# Shaping a minibinder against a GFA family protein

The target, a GFA family protein from Hyphomicrobiales: MSAPHKVSCHCGHIQLEVTAELSEVFECNCSICSRTGFLHWYVPPEAVRLVTERRKLSTYVWRSVTGGQHFCPICGVAVIRTSTQYSPPVSVNARCIEGIDLAALTIHHFDGKNLIP

The starting design, a 92-residue minibinder: GLRAALKELASAEGASLERIQELLKRFRRELRREVRRARRAGMSPPEFRRALRRLIRPALRDIRRAFPANSPAGFVLDHVELILDVAERELN

The site spanned several target strands, their neighboring loops and a short helical stretch. The binder's helix 4 ran along it, placing F75 against the target's F26, Y42 and F110 at one end and reaching the target's R63 at the other. Binder helix 2 covered the target's F110 and L115, while helix 3 helped surround the target's Y86.

All structures here were computed, and each change in binding reflects a model's judgment of that variant's interface, not a measurement. Each step mutated the working design, the best so far, and was compared with it.

## Step 1: L60A + E81L

The binder's L60 rested on the target's Y86, while its E81 touched Y86 and hydrogen-bonded to target residues S83 and S87. The pair was predicted to be harmless but no improvement, and was not kept. A60 only grazed the target's S87, while L81 still lay against Y86. The glutamate's hydrogen bonds seemed dispensable, although the mutations may have offset each other.

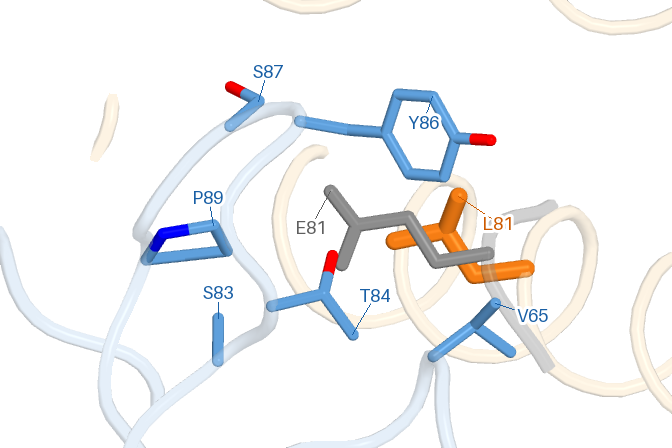
E81L beside the target's S83, Y86 and S87, with the old side chain gray, the new one orange and target residues blue. Here and below, any dashes link polar atoms that lie close in one sampled model; the text counts only contacts that most of the models share.

## Step 2: E88N

The binder's E88 formed a hydrogen bond with the target's Y86. Predicted affinity was essentially unchanged, and the working design stood. The shorter asparagine found no lasting partner, suggesting that this bond contributed little.

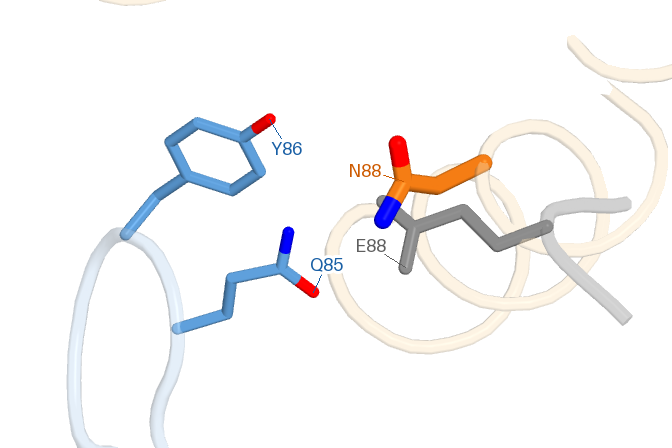
E88N near the target's Q85 and Y86.

## Step 3: A69N + E90D

A69, in a binder loop, touched the target's P44, while E90 in helix 4 had no regular contact. The calculation favored the pair, and both entered the working design. N69 merely brushed the target's E24, and D90 remained free. Elsewhere, the binder's N70 took over P44 and its R57 settled against Y86. A small readjustment may have helped, but the contacts did not single out either mutation.

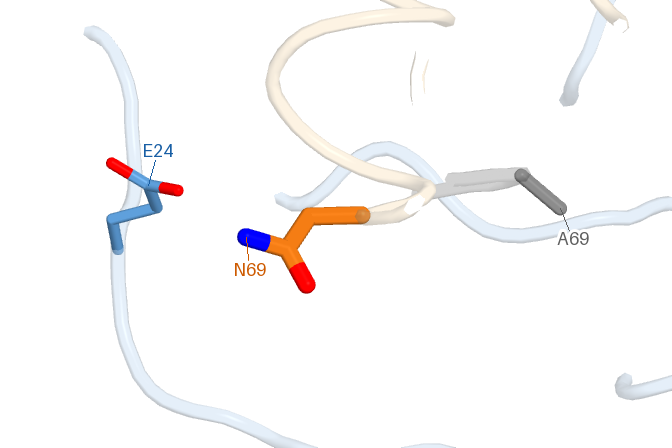
A69N near the target's E24, with the old binder overlaid on the new pose.

## Step 4: F75Y + I83T

The binder's F75 sat among the target's F26, Y42 and F110, and its I83 lay against the target's L115 and I116. Predicted affinity fell, and the pair was dropped. Y75 kept its aromatic neighbors, but T83 lost hold of the target. Putting a smaller, polar residue on that greasy patch was a plausible cost, though tyrosine's added hydroxyl could also have mattered.

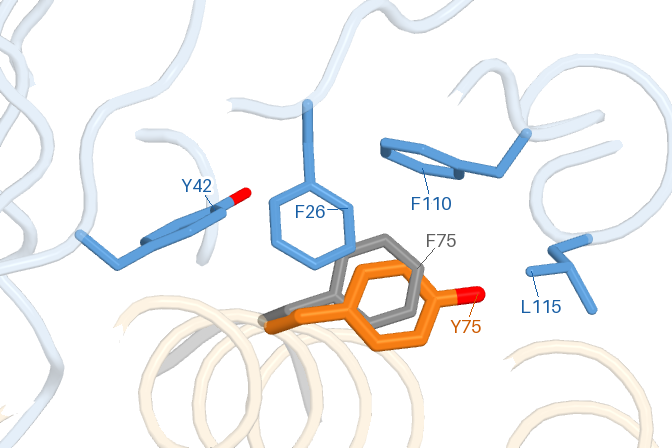
F75Y among the target's F26, Y42, F110 and L115.

## Step 5: R53M + I83R

R53 in binder helix 3 only skimmed the target's Y86, while the binder's I83 covered L115 and I116. This combination was predicted to be severely damaging and was discarded. The model could no longer place the binder reliably. A charge against nonpolar side chains seemed the likelier problem, consistent with step 4, although position 83 was not tested alone.

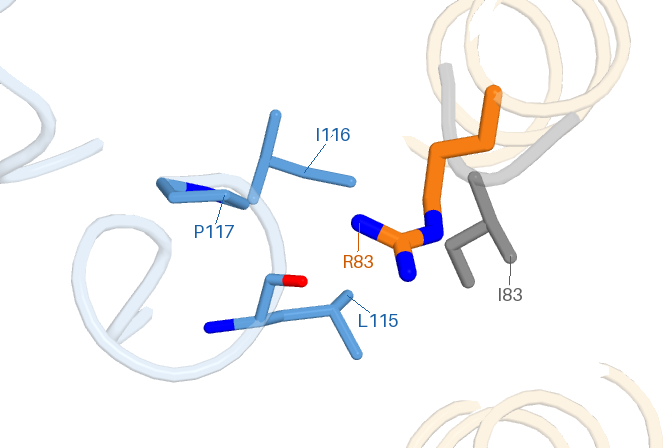
I83R near the target's L115, I116 and P117, with the variant overlaid on the earlier pose.

## Step 6: L24E + D85T

The binder's L24 touched the target's L115, and its D85 lay against the target's R63 while hydrogen-bonding to the S64 backbone. The calculation strongly disfavored the pair, and neither was retained. With no dependable pose, the cause stayed uncertain. Adding a charge beside L115 and removing one beside R63 could each have hurt.

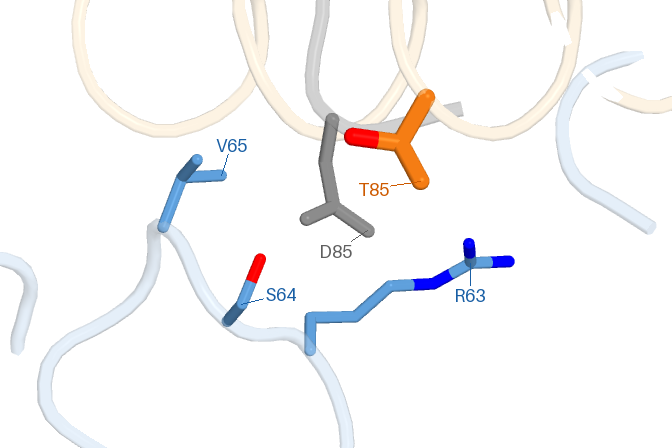
D85T near the target's R63, S64 and V65, with the variant overlaid on the earlier pose.

## Step 7: F75T + L84I

The binder's F75 filled the target's aromatic cluster, and its L84 leaned on Y86. Predicted affinity dropped sharply, so the working design stayed. The binder's placement again became uncertain. Threonine was probably too small to replace a phenyl ring, though isoleucine's branching near the backbone might also have strained helix 4.

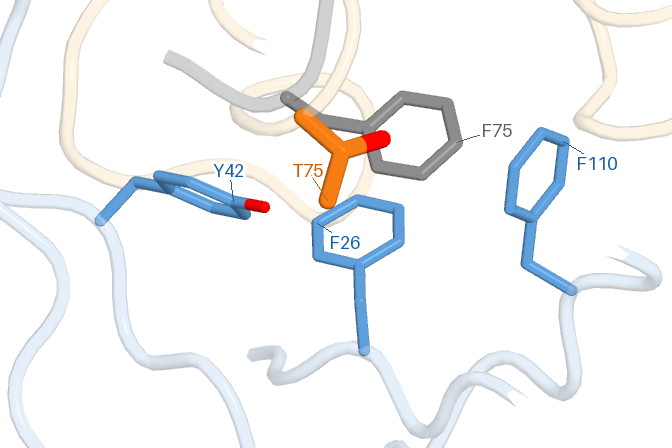
F75T beside the target's F26, Y42 and F110, with the variant overlaid on the earlier pose.

## Step 8: Q21E + N70R

On the binder, Q21 rested on the target's F110, and N70 on the target's P44. The pair was predicted to be harmful and was set aside. E21 still touched F110, but R70 had no stable partner, and the binder's S71 lost its bond to the target's E24 backbone. Either a disturbed binder loop or a new negative charge near the target's D111 might explain the decline.

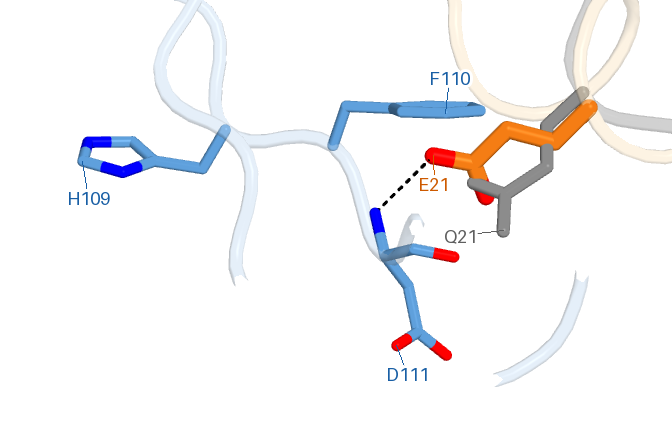
Q21E beside the target's H109, F110 and D111.

## Step 9: E81V

The binder's E81 hydrogen-bonded to the target's S83 and lay against Y86. Valine was predicted to be advantageous and joined the working design. It nestled against the target's Y86 and P88, while the binder's R53 gained a hydrogen bond to the target's Q85. A compact nonpolar group probably suited these rings better than a partly buried charge. Leucine had brought no gain here in step 1, but it was larger and came with L60A.

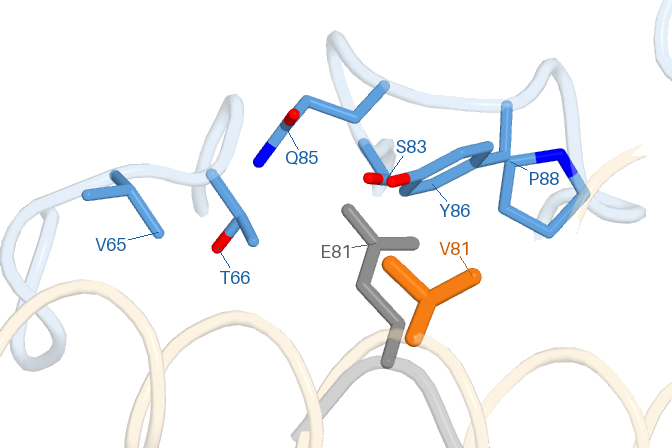
E81V among the target's S83, Q85, Y86 and P88.

## Step 10: K7Q + G74A

K7 in binder helix 1 had no persistent contact, and G74 in helix 4 just grazed the target's Y42 and P89. The calculation disfavored this variant, and it was not adopted. Q7 stayed free, while A74 pressed on Y42 and P89. Binder residues R53, R57 and R64 lost contacts with the target's Q85–S87 loop. Even a methyl group may have wedged the surfaces apart, though K7Q could not be excluded.

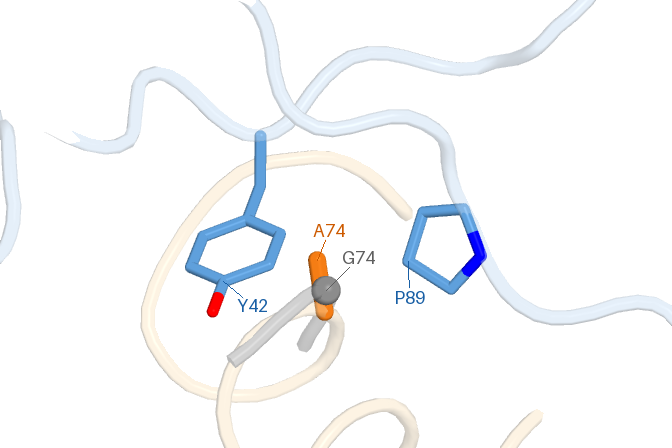
G74A beside the target's Y42 and P89.

## Step 11: I56R

I56, in binder helix 3, lay against the target's Y86. Predicted affinity was lower with arginine, so isoleucine stayed. R56 found no firm contact, and the binder's R53 and R57 also let go of that target loop. The tyrosine apparently preferred a nonpolar neighbor here to a long, charged one.

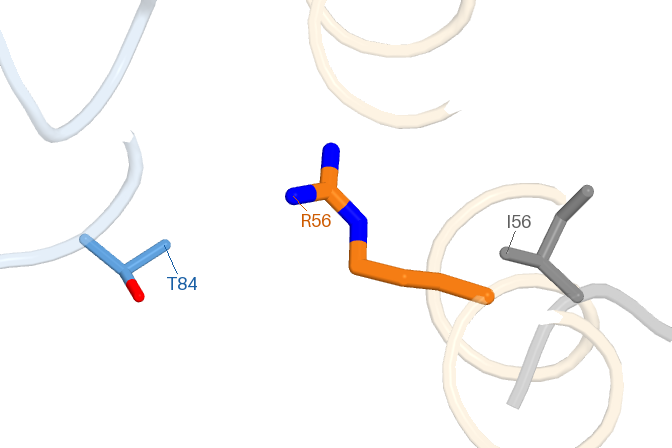
I56R near the target's T84, with the old binder overlaid on the new pose.

## Step 12: S71D

The binder's S71 hydrogen-bonded to the backbone of the target's E24. Aspartate was predicted to be harmful and was left behind. It put a negative charge close to that glutamate, probably exchanging a useful bond for repulsion.

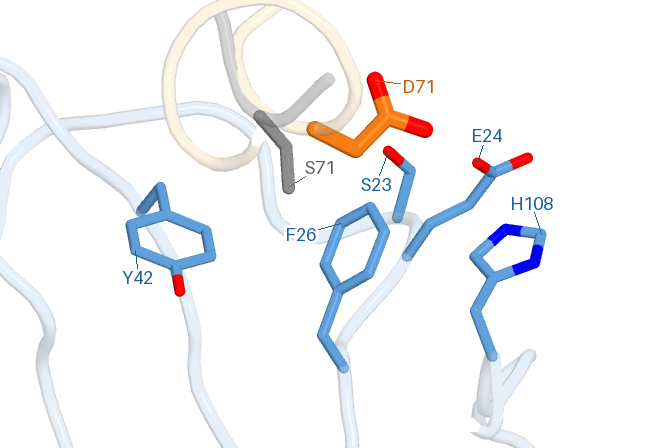
S71D among the target's E24, F26 and Y42.

## Step 13: K25T + F75H

The binder's K25 lightly touched the target's N114 and L115, while its F75 occupied the aromatic cluster. The pair was heavily disfavored by the calculation and was abandoned. T25 only brushed L115. H75 kept the same neighbors, but the binder shifted and its I56 and R57 left the target's Y86. A smaller, more polar ring may have anchored it poorly, although K25T could have shared the blame.

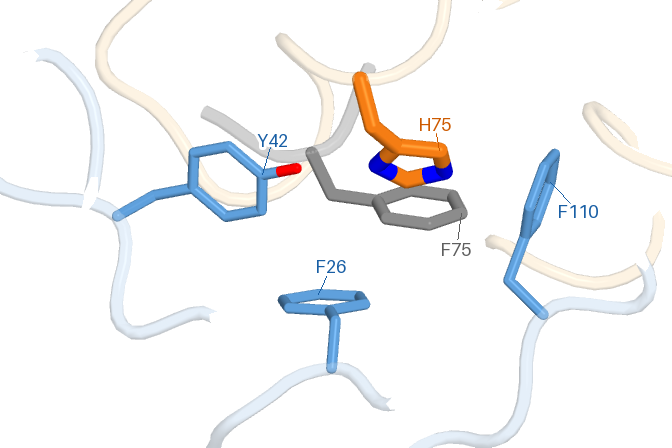
F75H among the target's F26, Y42 and F110.

## Step 14: L9V + L82R

L9 in binder helix 1 made no regular contact, and L82 in helix 4 touched the target's I116. Predicted affinity rose, and both mutations passed into the working design. V9 remained off the interface. R82 kept I116, reached the target's V65 and hydrogen-bonded to S64, including its backbone. The binder's K25 also gained a salt bridge to the target's D111.

Arginine's long stem and polar tip plausibly suited this mixed surface, though its effect was not isolated. The gain came despite R82 lying near the target's positive R81, which lost its salt bridge to the binder's D78.

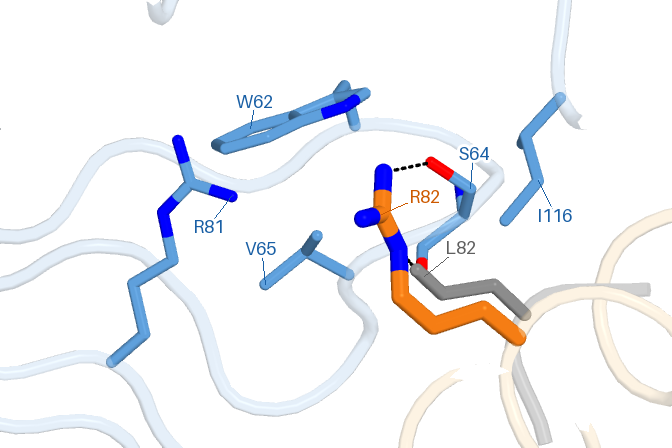
L82R among the target's S64, V65, R81 and I116.

## Step 15: Q21E + V86Q

The binder's Q21 now touched the target's F110 and hydrogen-bonded to the D111 backbone, while its V86 rested on the target's R63 and S64. These mutations were predicted to be very damaging and were not kept. No trustworthy pose emerged. Glutamate lacks glutamine's hydrogen-bond donor and could repel D111, while the longer, polar Q86 may have fitted poorly.

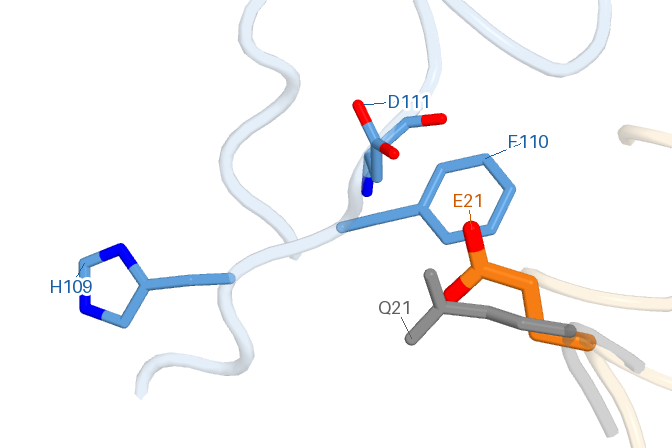
Q21E near the target's H109, F110 and D111, with the variant overlaid on the earlier pose.

## Step 16: R28L + R89H

The binder's R28 hydrogen-bonded to the backbone of the target's N114 and L115, and its R89 lay against the target's R63. Predicted affinity was far lower, and the working design remained. L28 still touched L115 and H89 still touched R63, but the bonds from position 28 vanished, as did those from the binder's R82 to S64. Nonpolar contact apparently could not replace them.

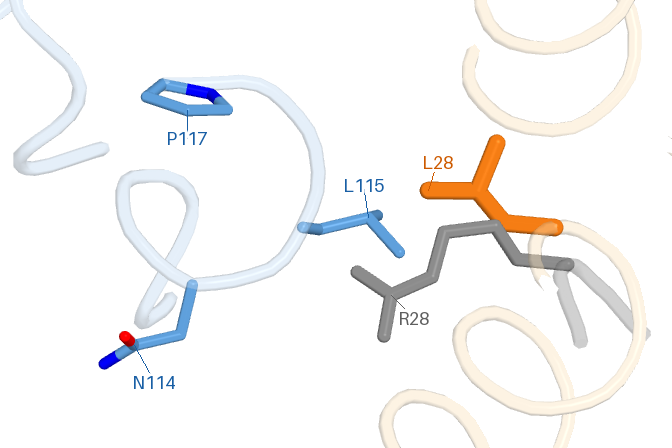
R28L beside the target's N114, L115 and P117.

## Step 17: R28L + V86Q

Again the binder's R28 began bonded to the target's backbone, with its V86 against R63 and S64. The calculation strongly disfavored this pairing too, and it was dropped. L28 kept only its nonpolar contact with L115, and Q86 scarcely reached R63. Each mutation had now appeared in two steep predicted declines, casting suspicion on both without isolating either.

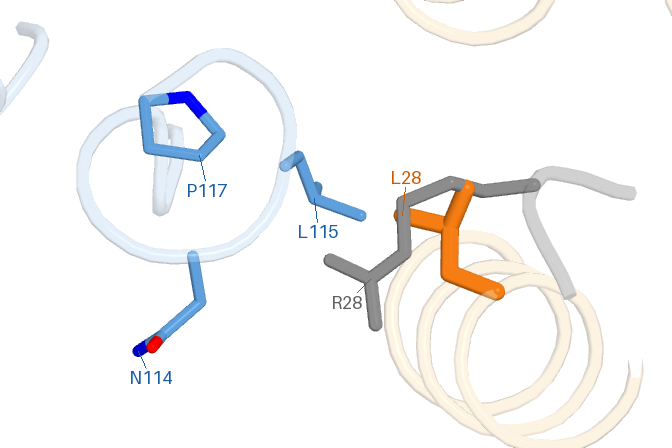
R28L near the target's N114, L115 and P117.

## The resulting design

The best design overall came from step 14: GLRAALKEVASAEGASLERIQELLKRFRRELRREVRRARRAGMSPPEFRRALRRLIRPALRDIRRAFPNNSPAGFVLDHVVRILDVAERDLN

It carried L9V + A69N + E81V + L82R + E90D. Its modelled interface was confident, and the calculation favored it by a wide margin over the start. By then, the binder's D90 had formed a salt bridge with the target's R63.

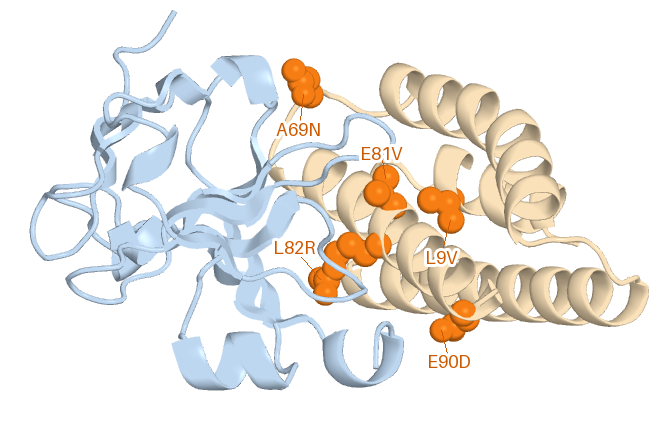
The final complex, with the target pale blue, the binder pale orange and side chains that differ from the start as orange spheres.

## What this target wants

The predictions favored a nonpolar core along binder helix 4: phenylalanine at 75 against the target's F26, Y42 and F110, valine at 81 against Y86 and P88, and isoleucine at 83 against L115 and I116. The binder's I56 supported Y86, and its L24 covered L115. Favored designs also kept glycine at 74 and a compact valine at 86.

Around that core, they favored binder side chains able to bond to the target's backbone: Q21 to D111, R28 to N114 and L115, S71 to E24, and R82 to S64. The hydrogen bond from binder position 88 appeared optional.

The changes to avoid, by these predictions, were acids near the target's E24 or D111, charges at binder positions 24, 56 or 83, smaller or more polar residues at 75, and loss of the arginine at 28. Single mutations supported the preferences at binder positions 56, 71 and 81 and the tolerance at 88; the rest were inferred from pairs and remained less certain.